A helical minibinder against ribosomal protein uL23

The binder covers a largely nonpolar surface of large ribosomal subunit protein uL23 from a Legionellales bacterium, where a helix lies beside an extended stretch near the N-terminus. The binder has 83 residues in three helices, and its first helix supplies most of the starting contacts. All structures and effects described here come from computer prediction, not from measurement.

Target: MTSIKNEQLLCAIIAPHVTEKTMKLSENNIHVFKVQMSATKPQISKACEFIYGAQPTSVKTMTYKPVAKRNMRGFKTEKRYKKAVVRFSESVTIDINKKVSEE

Starting binder: SDEEDAAVFAAAVSAANIAIYEVEQKGGKGASPEEVERLIRKLDYFQRRAEKRLREAGNEELLKLAKKIFRRAKRKIRRLANQ

Modelled complex:
């Protein structure tokens, strides 16, 4: 019951955010993720290190409103979302799939 | 400490979410049995790492939750691949 809710609260990264714009950013070792509103920069950094095997050189977070119009009724602030822009020093993190296959 | 344990758990959940997203992006058209197997193996790798750290910390609560989360993630990946 409440344990499922606690699982969600402990999650930092929800999903990669992939668009044509962010795909171009990945060529420069910049990756964008959708993250929990409660996620902090240290949490996001640790998650990336765990997943990709390299510590990010920078993590920026940004909070977005889903709709800025006056007809937002009761949908609301709970549809706000947060993104993290994570930079790595090299493309080594993209090669994590190579490390998994070599093992 | 409880804070370090929570960080390990959050990273493991994040890894599971990314694996699910990869299958969702393929929408079944690129989710071949070989690719699903590869993702399951990747999840097993992350699961073993997270469980090892949680077991060494003696955190039975988060250990049980990690097992549940990874079981659910693997089930979801297999379900998405069958669509």

Each mutant is compared with the parent sequence, meaning the best design up to that point.

1. I18E ranks worse. In the parent, Ile18 of helix 1 sits against the target's Ile13, Pro16 and Ile51, whereas the mutant cannot be placed reliably. Burying a carboxylate among these nonpolar side chains probably costs too much in lost hydration.

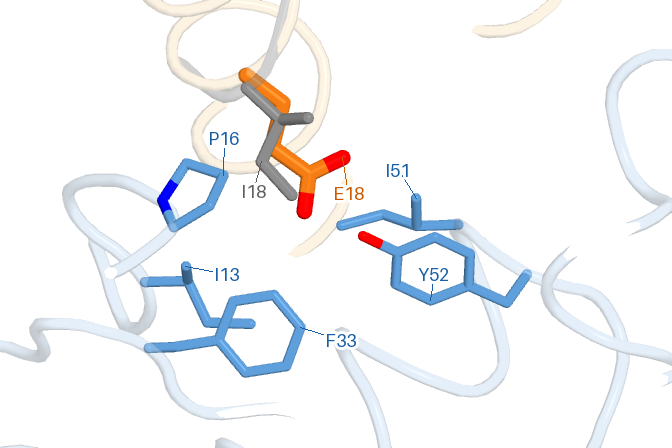
I18E laid onto the parent's pose near target Ile13, Pro16 and Ile51, with the old side chain gray, the new one orange and target residues blue. The close-ups each come from a single predicted structure, whose polar contacts are dashed; a bond that most other predictions lack is treated as absent in the text.

2. F9I with Y45K is expected to hurt. Phe9 in helix 1 rests on the target's Leu10, while Tyr45 in helix 2 has no consistent partner. The mutant's position is uncertain, and either lost aromatic ring could be responsible.

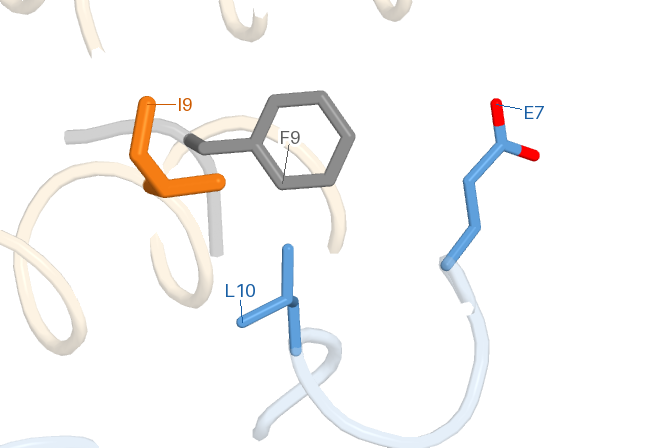
F9I with target Glu7 and Leu10.

3. For K42M with L62E, the predicted effect is negative. Methionine cannot reproduce the hydrogen bond from Lys42 in helix 2 to the target's Asn97. Leu62 in helix 3 makes no lasting target contact, but a charge there might disturb the binder's own packing. No dependable complex emerges, and the two replacements cannot be separated.

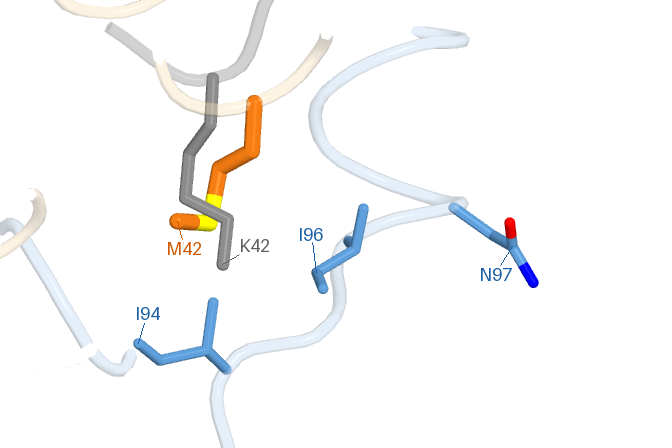
K42M with target Ile94, Ile96 and Asn97.

4. A6Y with A11V ranks below the parent. Both lie in helix 1, where Ala6 has no regular partner and Ala11 fits against the target's Ala47 and Phe50. A branched valine may crowd that close approach, although the tyrosine could equally explain why the binding mode becomes uncertain.

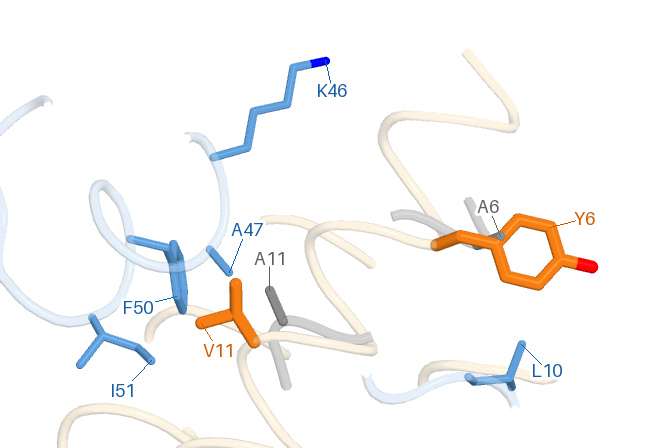
A11V and A6Y with target Leu10, Lys46, Ala47, Phe50 and Ile51.

5. Y21W is expected to help, and the mutant becomes the parent sequence. Tryptophan, late in helix 1, lies on the same target residues as the tyrosine did: Ala15, Pro16 and Val18. With the partners unchanged, the likely gain is that the broader indole covers this nonpolar patch more fully.

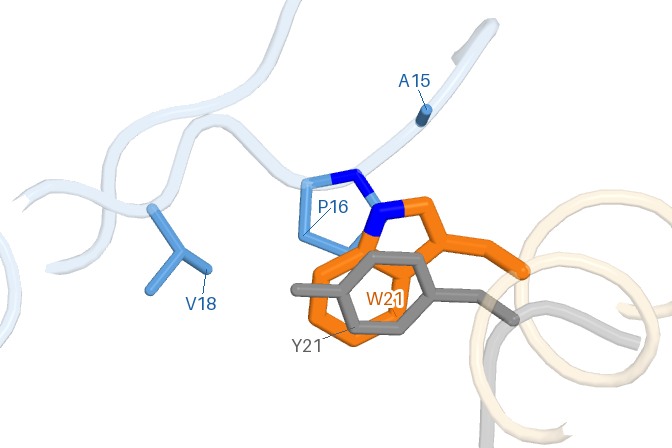
Y21W with target Ala15, Pro16 and Val18.

6. A12V has a negative predicted effect. In the current parent, the binder's Ala12 in helix 1 touches the target's Phe50, a contact that valine fails to keep. The binder's Asn17 picks up a hydrogen bond to target Gln8 and packing against Ile14, which suggests that the helix shifts to accommodate the extra bulk.

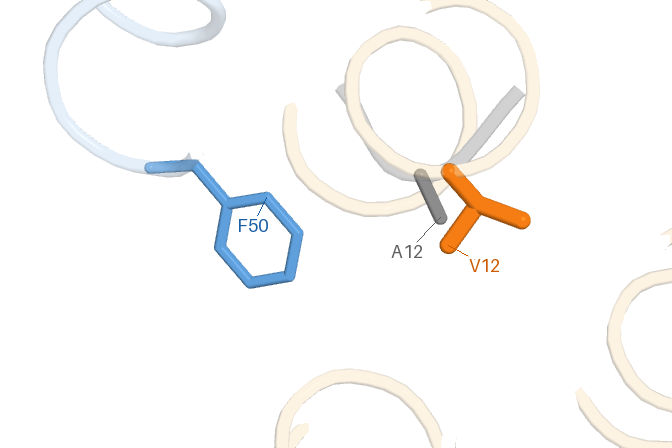
A12V with target Phe50.

7. A12Y ranks far worse. The alanine's contact with target Phe50 gives way to a complex with no trustworthy arrangement. Two aromatic rings might in principle stack, but there seems to be too little room here.

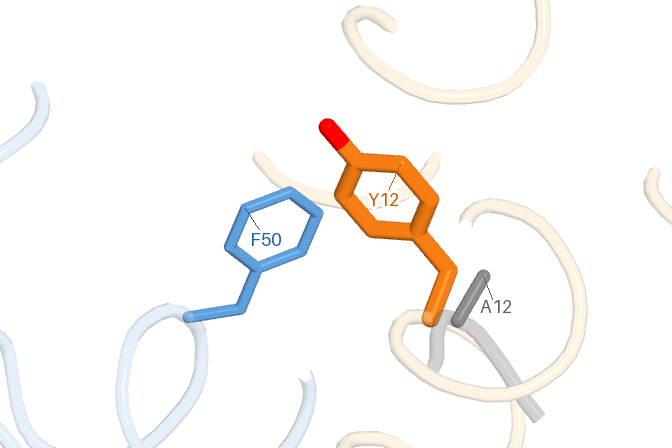
A12Y with target Phe50.

8. A12R is expected to hurt badly. With a long, charged side chain replacing the methyl group beside target Phe50, the binder again finds no clear placement. Branched, aromatic and basic residues all lose at this position, so size is the likeliest common cause.

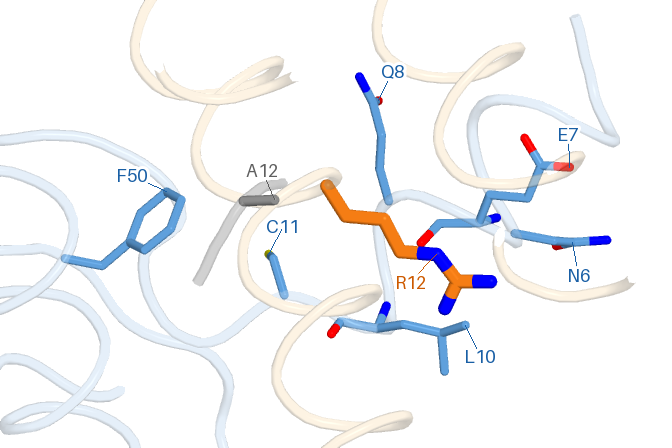
A12R laid onto the parent's pose, with target Glu7, Leu10, Cys11 and Phe50.

9. The predicted effect of F46M is strongly negative. Phe46 reaches from helix 2 onto the target's Phe50 and Ile51, and with methionine the docking is unresolved. Since both residues are hydrophobic, the flat, rigid shape of the ring probably matters.

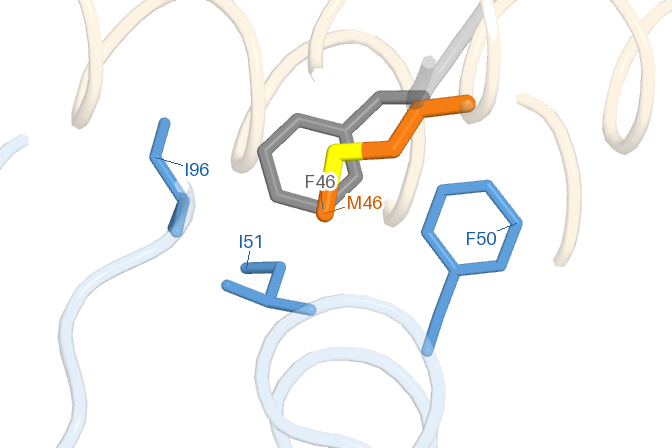
F46M with target Phe50, Ile51 and Ile96.

10. I18Y with Y45Q ranks much worse. Ile18 occupies the site formed by target Ile13, Pro16 and Ile51, and in this parent Tyr45 leans on target Ile96, Lys99 and Glu103. The mutant has no reliable orientation. Tyrosine may overfill the first site, glutamine may cover the second poorly, or both.

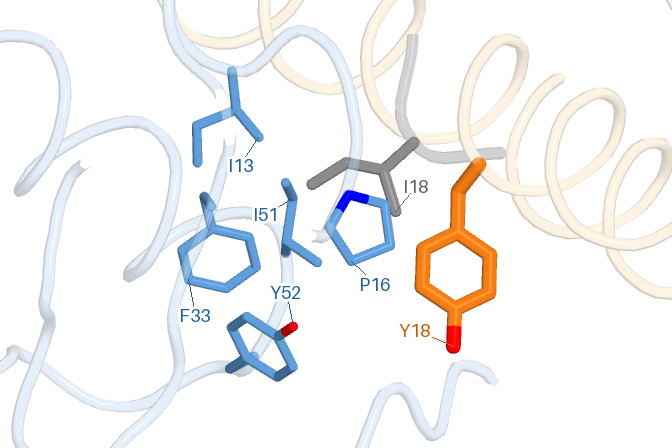
I18Y with target Ile13, Pro16, Phe33, Ile51 and Tyr52.

11. A10M with K68R ranks better, and both are carried forward. Ala10 in helix 1 touches only the target's Cys11, while methionine also reaches Leu10, Ala12 and Gln43. In helix 3, Lys68 has no stable partner, but arginine forms a salt bridge with target Glu7. The added packing and the charge pairing are both plausible contributors.

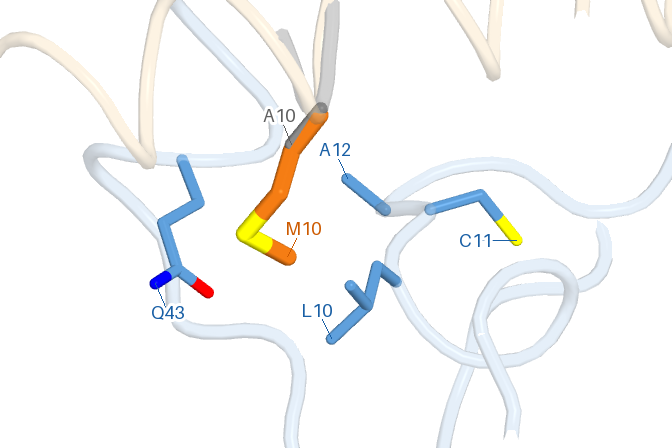
A10M with target Leu10, Cys11, Ala12 and Gln43.

12. R53Y leaves the ranking essentially unchanged and is not kept. Arg53 in helix 2 lies near the target's Lys46, and tyrosine removes that pairing of like charges without finding a partner. Elsewhere, the binder's Val13 takes over from Met10 against target Leu10, and its Arg38 leaves target Asn97. Any relief of repulsion appears small or offset.

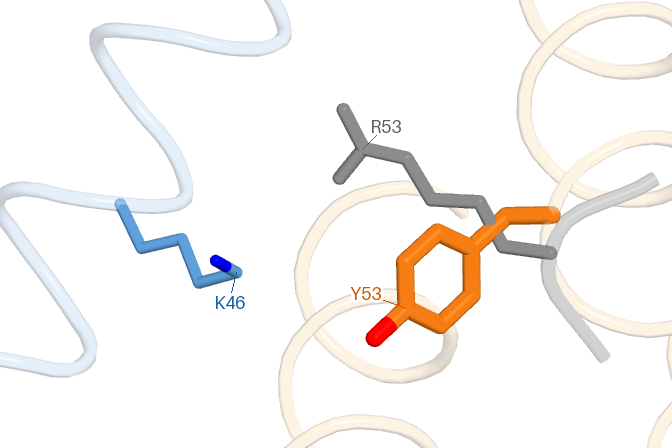
R53Y with target Lys46.

13. I18L with R49L is expected to hurt. Leu18 keeps the isoleucine's partners and adds target Ala15. Leu49 in helix 2 still rests on target Phe50 but cannot make the arginine's hydrogen bond to its backbone. The binder's Asn17 also loses its bond to the backbone of target Ile13, and Tyr45 leaves target Ile96. The missing hydrogen bonds may explain the result, though neither replacement is isolated.

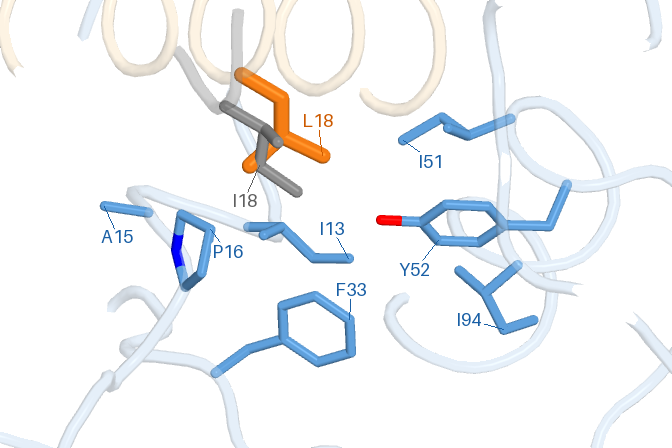
I18L with target Ile13, Ala15, Pro16 and Ile51.

14. K42Q has a positive predicted effect and joins the parent sequence. Lys42 by now lies against the target's Ile96, as does the glutamine, and the only other change is that the binder's Arg38 loses contact with target Asn97. These contacts do not explain the gain. A neutral but still polar side chain may simply suit this edge of the interface.

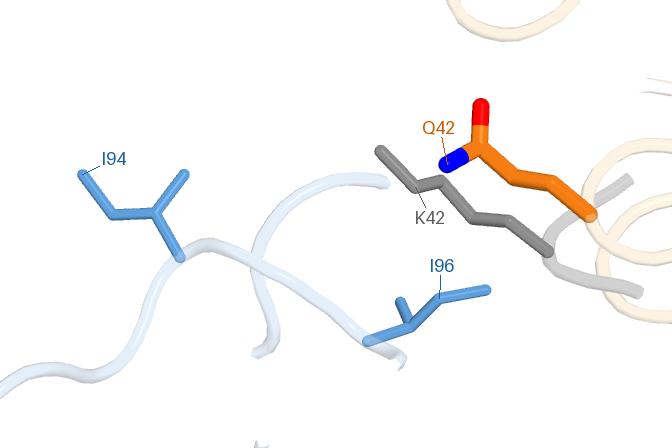
K42Q with target Ile94 and Ile96.

15. V8T with R49K is expected to help, and this mutant is the new parent. Val8 in helix 1 has no persistent contact, and threonine only grazes the target's Lys46. Lys49 preserves both the packing on target Phe50 and the hydrogen bond to its backbone. Nearby, the binder's Ala50 meets that ring and Arg53 gains a salt bridge to target Glu49, while Ile18 loses touch with target Ile13. Helix 2 may be seated better, but either replacement could be the cause.

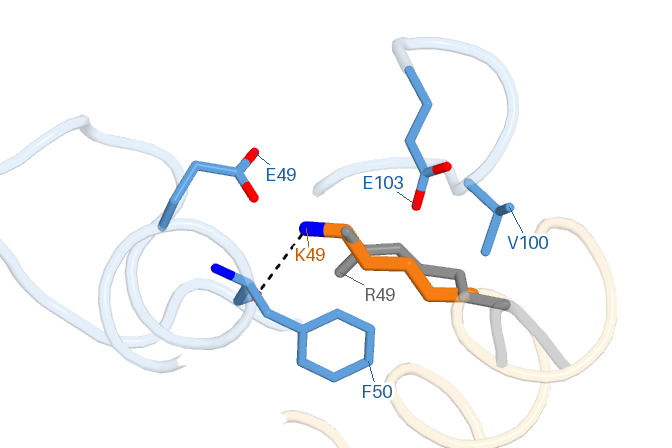
R49K with target Glu49, Phe50, Val100 and Glu103.

16. Y45R with L65M ranks far below the parent. Tyr45 here lies on the target's Val100, and Leu65 in helix 3 just brushes target Thr2, Glu7 and Leu10. The mutant cannot be docked with confidence. Arginine may be a poor substitute for a ring near the target's lysine-bearing C-terminal segment, but the methionine cannot be excluded.

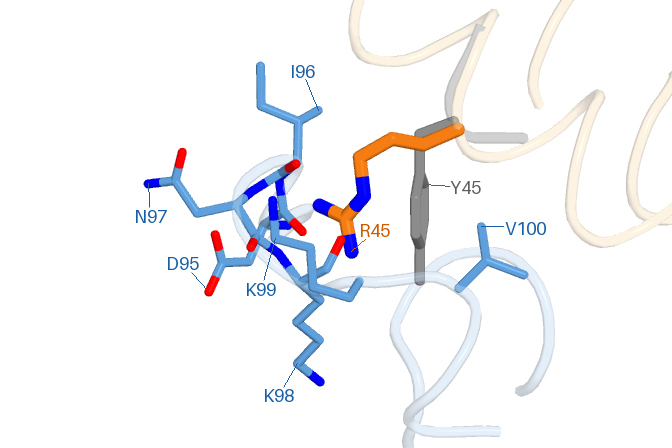
Y45R laid onto the parent's pose, with target Ile96, Lys98, Lys99 and Val100.

The best design is mutant 15, which carries V8T, A10M, Y21W, K42Q, R49K and K68R. It ranks far better than the start and has a confidently predicted interface.

Final binder: SDEEDAATFMAAVSAANIAIWEVEQKGGKGASPEEVERLIRQLDYFQRKAEKRLREAGNEELLKLAKRIFRRAKRKIRRLANQ

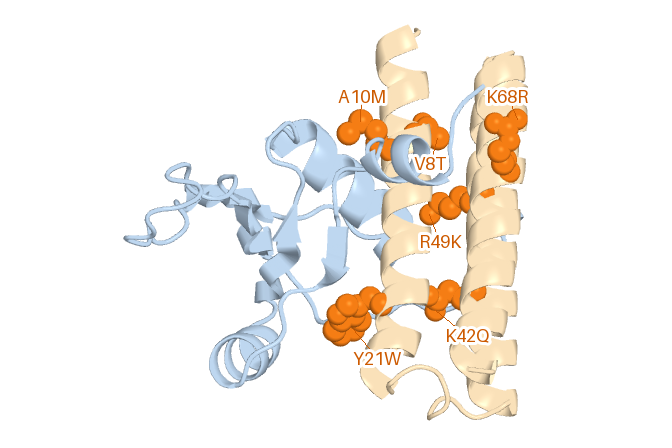
The final complex, with the target pale blue, the binder pale orange and the side chains that differ from the start as orange spheres.

The predictions favor close nonpolar packing around the target's Phe50 and Ile51. On the binder, that means a small residue at 12 and probably at 11, phenylalanine at 46, and isoleucine at 18 against target Pro16 and Ile51. Larger side chains suit the flanks, with tryptophan at 21 over target Ala15, Pro16 and Val18 and, less certainly, methionine at 10 around target Cys11.

Polar contacts complete the modelled interface. The binder's Ser14 and Asn17 bond to the backbone of target Ile13, and Lys49 to that of target Phe50, while Arg68 and Arg53 pair with target Glu7 and Glu49, respectively. Glutamine is preferred to lysine at binder position 42.

The predictions argue against bulk at binder position 12, a negative charge at 18 and loss of the ring at 46. Keeping the binder's Phe9, Tyr45 and a hydrogen-bond donor at 49 also looks prudent, though that evidence comes only from paired replacements.